The target is an ArsR family transcriptional regulator from the archaeon Halobellus.

Target sequence: MSAPESDPNREDGREAPLPRSDALTLLASDSGAELLQAAGRPGTACELRDRSGIPLSTVYREAHKLVEAGLLEERVRVDAENGRHASVYERSVESLTVSITDEGVEVRPE

Its binding site combined an exposed β-strand edge with a neighbouring helical surface, and the starting design was a minibinder of 79 residues.

Starting binder sequence: MTFIINLKEYPPEEPSEGKPIFHHKEDDEIVYELSVIIIDDDGKEKEYRVITKNPKIYVTLLKILVKFILIVYKKIKNQ

This is the structural model for those sequences.
């Protein structure tokens, strides 16, 4: 069994043909911008559902995509009384820089 | 071409729990600001800014801006 290591230099990938997470497509989707706005304050998936009206299963799926895109951060909170844990999501960016060139698009959350 | 999108919320500080909500519009209203700086290939910058108290307008404008950027990207990619 191997233990692969992450390499930060891999983000510039060969031809860098694809954005890391397709952040623009997520924000253009039916739920992405709503979830980003709902997570302007920390919230569990249930809290994001209550703030946004988006079904819980969709919140889980789309919030994880937003985390992969660097638009949300996820923290795990453990309930010490019963050992259960829940993810808390929060918007991690105040800006997005989108650079479009002949070689492609780069999206940099900040 | 570069788009710098700023997502700002000017919320009041966390309100004290236990006070009844009354019509203090200025104290309880979150102000949303969506701005974009567009830098063309010549390096010229233009800034557009929208400020609203309505979160639905904020989200809708963000979606429109992103869809516009995607159209621009697809046109450049198809060159």
């Amino acid at each position: 069994m191997s233990a692969p290591e992450s390499d930060p230099n891999r983000e510039d990938g060969r031809e860098a043909p694809l954005p890391r997470s397709d952040a623009l497509t997520l924000l253009a989707s039916d739920s992405g911008a709503e979830l980003l706005q709902a997570a302007g304050r920390p919230g569990t998936a249930c809290e994001l559902r209550d703030r946004s009206g988006i079904p819980l299963s969709t919140v889980y799926r789309e919030a994880h995509k937003l985390v992969e895109a660097g638009l949300l951060e996820e923290r795990v909170r453990v309930d010490a009384e019963n050992g259960r844990h829940a993810s808390v999501y929060e918007r991690s960016v105040e800006s997005l820089t989108v650079s479009i060139t002949d070689e492609g698009v780069e999206v940099r959350p900040e | 071409m570069t788009f710098i999108i700023n997502l700002k919320e000017y919320p009041p500080e966390e309100p004290s729990e236990g006070k009844p909500i009354f019509h203090h519009k200025e104290d309880d209203e979150i102000v949303y600001e969506l701005s974009v700086i567009i830098i063309d290939d010549d390096g010229k910058e233009k800034e557009y800014r929208v400020i609203t108290k309505n979160p639905k307008i904020y989200v809708t404008l963000l979606k429109i801006l992103v869809k516009f950027i995607l159209i621009v990207y697809k046109k450049i990619k198809n060159q």

All structures and binding outcomes described here were predicted by computation, and none was measured.

The binder's first strand paired with the target's strand through backbone hydrogen bonds, running from binder M1, F3, I5 and L7 to target I100, V98, L96 and E94, respectively. Binder E9 formed a salt bridge with target R91. The binder's helix lay across the target's helical surface, between L24 and Q37, and reached target I100 near its far end. This design was the first template, meaning the best design so far, from which each variant was made and against which it was judged.

The first variant was F3N+K63A+Y73M. Binder F3 and Y73 had both rested on target I100, while binder K63 had touched A33, hydrogen-bonded to the D30 backbone and formed a salt bridge with E34. The modelled interface deteriorated sharply, and the binder could no longer be placed reliably. Losing aromatic packing along with a charged anchor was a plausible cause, though the mutations could not be judged separately.

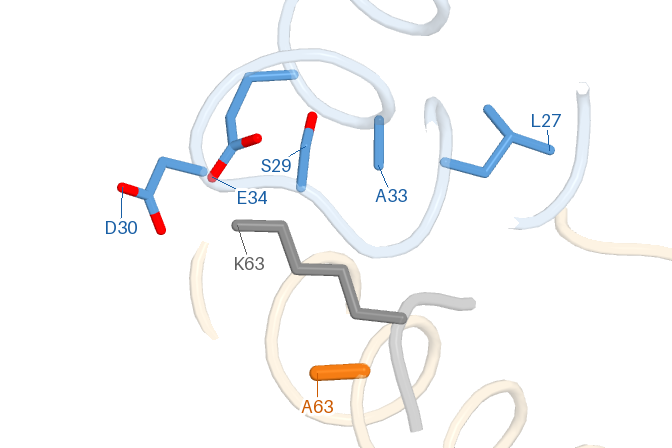
K63A, with the variant laid onto the template's pose, shows the old side chain in gray, the new one in orange and target residues including D30, A33 and E34 in blue. Dashes in these pictures mark polar contacts in a single prediction; only those that persist from model to model count as bonds in the text.

I76L altered a helix residue that lay against target I100. The predicted outcome was essentially unchanged, and the template stayed. Leucine reached the same residue, suggesting that either branching pattern suited this hydrophobic contact.

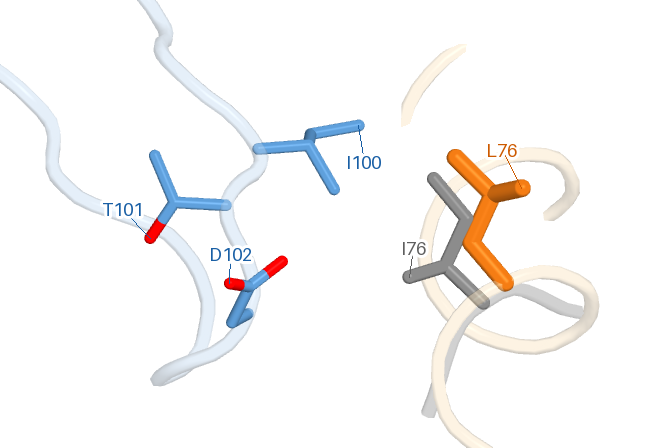
I76L is shown beside target I100, T101 and D102.

In N6F+H24Y+K77I, the original strand residue N6 had only grazed target E94 and S95, and neither H24 in a loop nor K77 in the helix had made lasting contact. The modelled interface improved, and this variant became the template. F6 now lay against target S95, while Y24 and I77 remained clear of the target. The ring may have added buried surface beside the paired strands, but its contribution was not isolated.

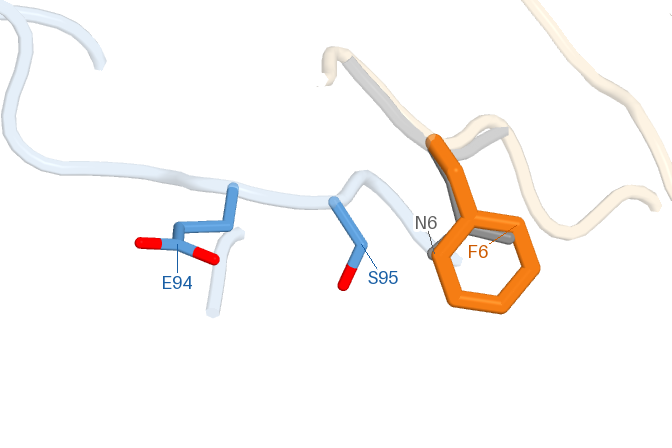
N6F is shown with target E94 and S95.

L7M replaced a strand residue that had leaned on target R91 and used its backbone to hydrogen-bond with R91 and E94. By the model, binding was about as likely as before, so leucine remained. Methionine preserved those bonds and shifted its packing to target S95 and L96, apparently an even trade.

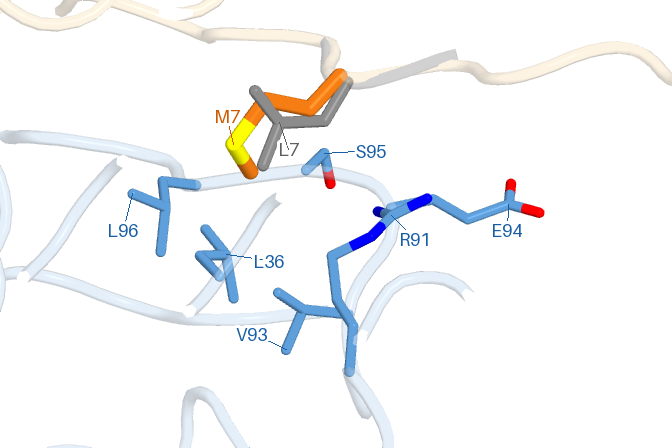
L7M is shown among target L36, R91, V93, E94, S95 and L96.

Y58F removed the hydroxyl from a helix residue resting on target Q37. The modelled interface held steady, and the mutation was not adopted. Phenylalanine met Q37 too, which suggested that the ring supplied the contact and the hydroxyl mattered little.

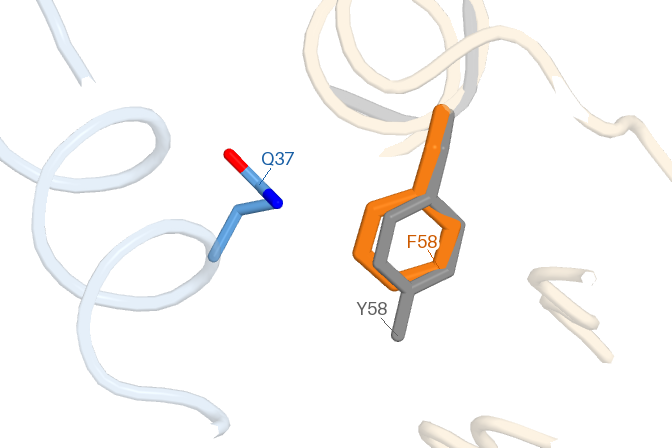
Y58F is shown next to target Q37.

V59A shortened a helix side chain that had sat against target A33, E34 and Q37. This variant was more likely to bind, by the model, and became the template. Alanine kept the contacts with E34 and Q37, and binder K63 gained one with target A28. A smaller residue may have let the helix settle more comfortably, and alanine also favors helical structure more than β-branched valine does.

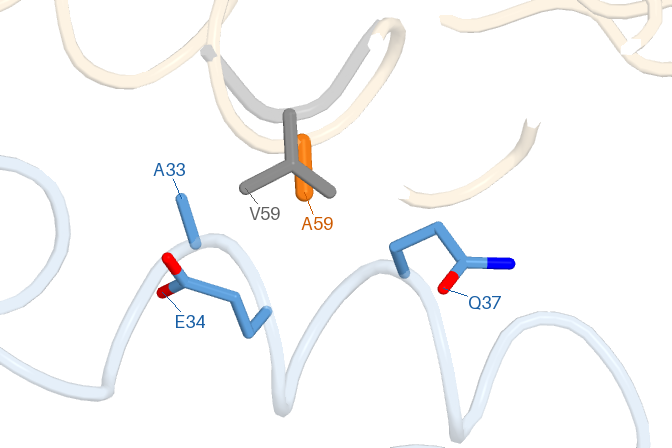
V59A is shown with target A33, E34 and Q37.

P55L+Y73R changed both ends of the helix, where P55 had touched target Q37 and Y73 had covered target I100, G104 and V105. Predicted binding became far less likely, and the variant was dropped. L55 extended its reach to target A38 and R51, and R73 retained I100 and V105. Other packing appeared as well, but binder Y32 lost a hydrogen bond to target Q37. Placing a charge against a hydrophobic patch, or disturbing the start of the helix, may have outweighed the added contacts.

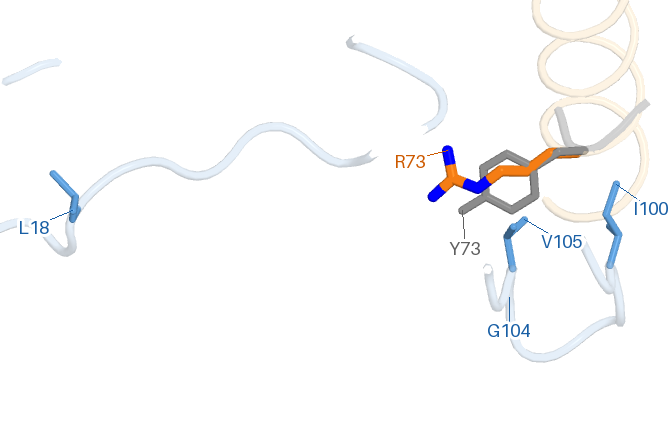
Y73R is shown near target L18, I100, G104 and V105.

K8R exchanged basic residues at a strand position with no persistent target contact. The prediction scarcely moved, and lysine was kept. Arginine found no partner either, which probably explained the indifference.

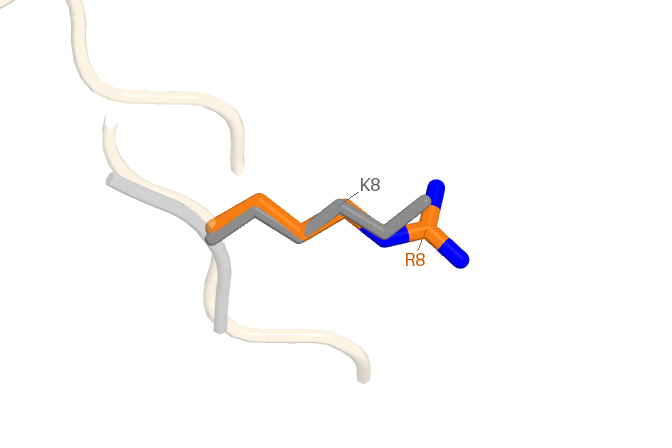
K8R is shown with no target residue close enough to draw.

Next came I4S+L62F+K63I. Binder I4 had brushed target L96 and T97, and L62 had rested on target A33. Binder K63 had touched A28 and A33, hydrogen-bonded to the S29 and D30 backbones and paired with E34. The modelled interface deteriorated severely, leaving the template in place. No dependable bound arrangement emerged. Isoleucine could not have supplied lysine's polar interactions, although crowding by F62 or a less stable strand with S4 might also have contributed.

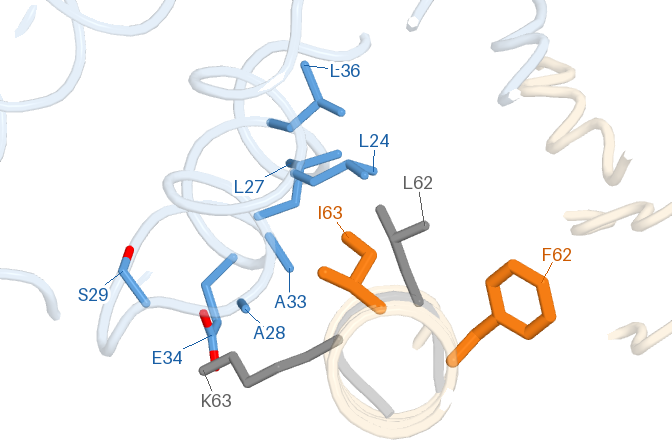
K63I and L62F, with the variant laid onto the template's pose, are shown near target A28, S29, A33 and E34.

L7F+Y73Q+I76N replaced the leucine beside target R91 and two helix residues that had shared target I100. By the model, this variant was less likely to bind, and it was set aside. F7 spread over target L36, R91 and V93 through L96. Q73 touched only V105, while N76 stayed on I100 and hydrogen-bonded to the T101 backbone. The cost of stripping water from polar amides at a hydrophobic patch may have exceeded any gain, but the effect of F7 alone remained unknown.

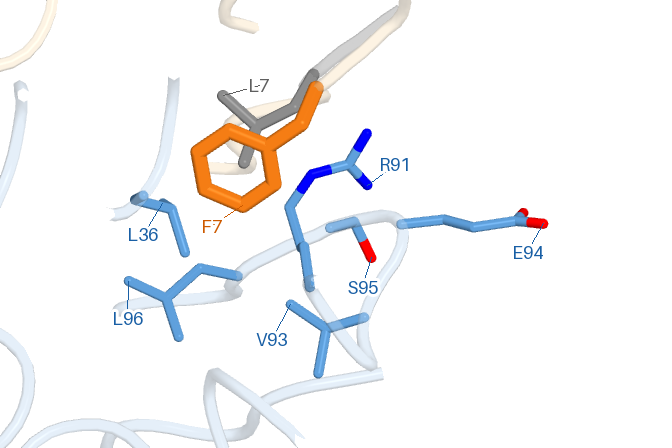
L7F is shown among target L36, R91, V93, E94, S95 and L96.

Y58F+Y73A altered two tyrosines, the first against target Q37 and the second across target I100, G104 and V105. The modelled interface improved, and both mutations entered the template. F58 stayed on Q37 and A73 touched only I100, while binder I76 gained target T101 and binder I77 reached target G104. Since Y58F alone had been neutral on an earlier template, Y73A was the likelier contributor. Removing the bulky ring perhaps allowed the end of the helix to approach and use its isoleucines.

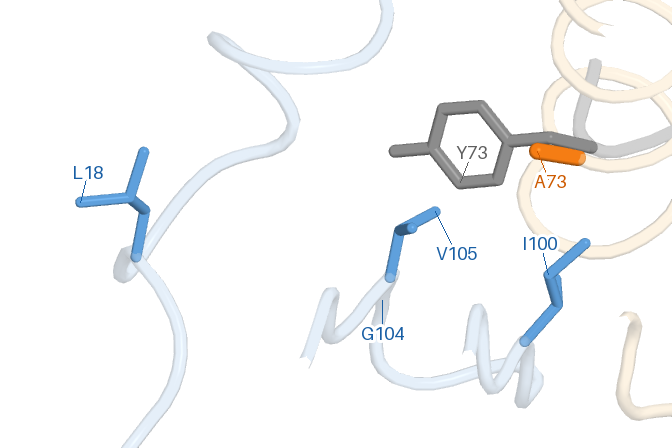
Y73A is shown near target L18, I100, G104 and V105.

L70A trimmed a helix residue that had contacted target L24. Little changed in the prediction, and the template kept its leucine. Alanine made no lasting contact with the target, so this piece of hydrophobic packing appeared dispensable.

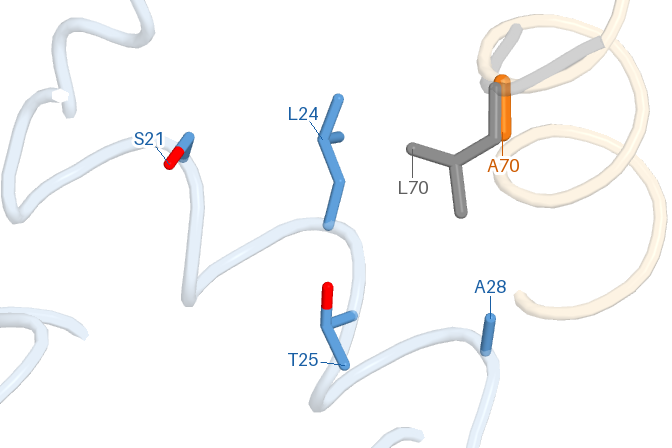
L70A is shown with target S21, L24, T25 and A28.

M1S+A59K changed the first strand residue, whose backbone had paired with target I100, and the alanine facing target E34. The modelled interface deteriorated greatly, and neither mutation was kept. S1 maintained the backbone bond and K59 formed a salt bridge with E34, but binder P55 left target Q37 and binder K63 lost its bond to the target S29 backbone. The long lysine may have displaced the helix despite its complementary charge, with a possible further cost from losing methionine.

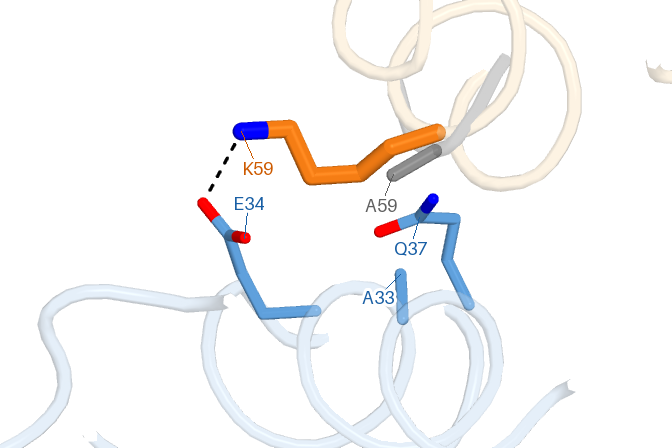
A59K is shown with target A33, E34 and Q37.

F3L+A59K combined the same mutation opposite target E34 with a change at F3, which had paired with target V98 and rested on I100. This variant was much less likely to bind, by the model, and was discarded. L3 kept the backbone bond and touched both V98 and I100. K59 again paired with E34, and binder K63 gained a salt bridge with target D30. However, the same P55 and K63 contacts disappeared, as did that of binder L62 with target A33. The repeated pattern pointed to crowding at position 59, although A59K was never tested alone.

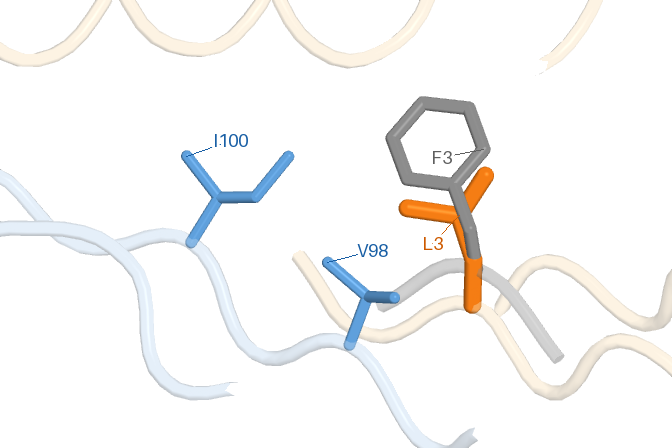
F3L is shown beside target V98 and I100.

In M1I+T2S+F58Y, the original M1 had paired with target I100, T2 had skimmed target T97 through S99, and F58 had lain on target Q37. The modelled interface deteriorated, so the template stood. I1 kept the backbone bond and added packing on I100, S2 remained marginal, and Y58 still met Q37. These contacts did not explain the decline, though serine's weaker preference for strands may have played a part.

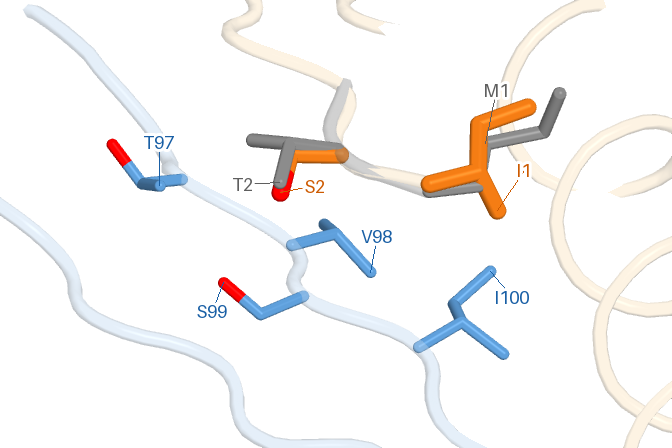
M1I and T2S are shown alongside target T97, V98, S99 and I100.

M1Y changed only the terminal residue whose backbone had bonded to target I100. Binding became less likely, by the model, and methionine was retained. Tyrosine made the same bond, so the contacts offered no clear cause. A flexible, unbranched hydrophobic side chain may simply have fitted this strand end better.

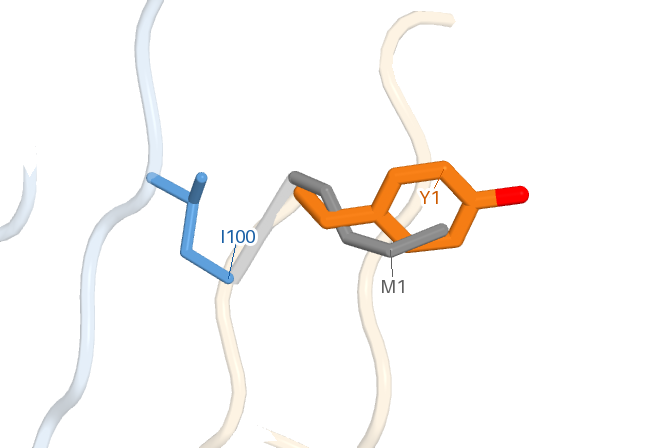
M1Y is shown next to target I100.

D27G+F68Y altered a loop residue that had lightly touched target R41 and a helix residue with no regular target contact. The modelled interface was about as good as before, and the template was unchanged. Neither new residue engaged the target, consistent with both positions being peripheral to recognition.

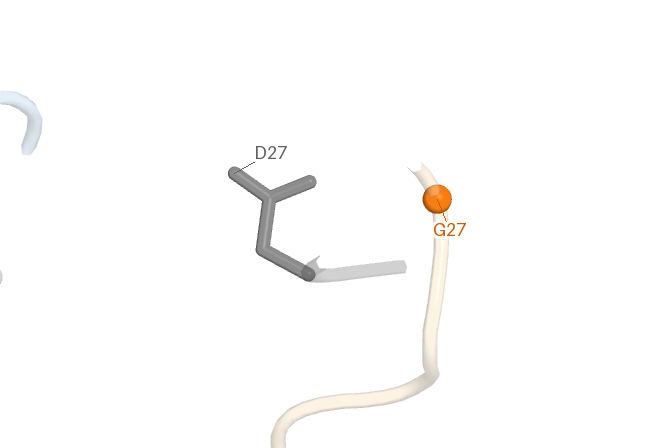
D27G is shown with the old binder laid onto the new pose and no target residue near enough to draw.

The best design overall carried N6F+H24Y+Y58F+V59A+Y73A+K77I. Its interface was predicted with confidence, and by the model it was far more likely to bind than the starting design.

Final binder sequence: MTFIIFLKEYPPEEPSEGKPIFHYKEDDEIVYELSVIIIDDDGKEKEYRVITKNPKIFATLLKILVKFILIVAKKIINQ

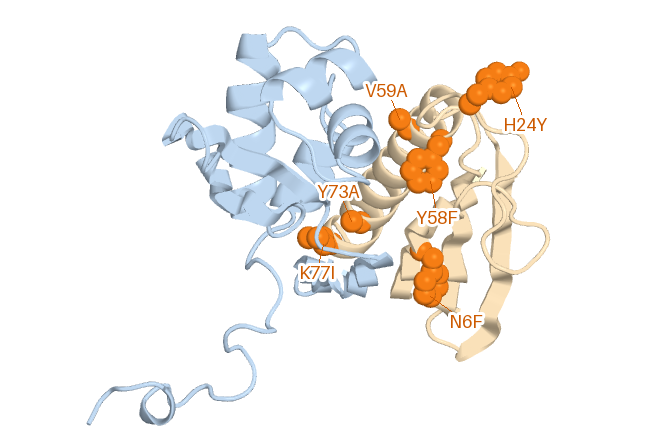
The whole final complex is shown with the target in pale blue, the binder in pale orange and the side chains that differ from the start as orange spheres.

For this target, the predictions favored a binder that paired a strand with the target's E94 to I100 edge and laid a helix closely alongside. Binder positions 1, 3, 5 and 7 carried the backbone pairing, with E9 opposite target R91. Methionine was preferred at position 1, leucine or methionine served at 7, and the best design had phenylalanines at 3 and 6. On the binder's helix, the favored arrangement had an aromatic ring at 58 against target Q37, aliphatic residues at 62 and 66 against the helical surface, and lysine at 63 to reach target E34 and the S29 and D30 backbones. It placed small alanines at 59 and 73, with hydrophobic residues at 76 and 77 covering target I100, T101 and G104.

The predictions disfavored tyrosine at binder position 1, as well as variants that removed K63, put lysine at 59 or brought charged or polar side chains to the patch around target I100, although those three lessons rested on combined mutations. Extra contacts, even salt bridges, did not ensure a better modelled interface when the fit of the neighbouring residues suffered.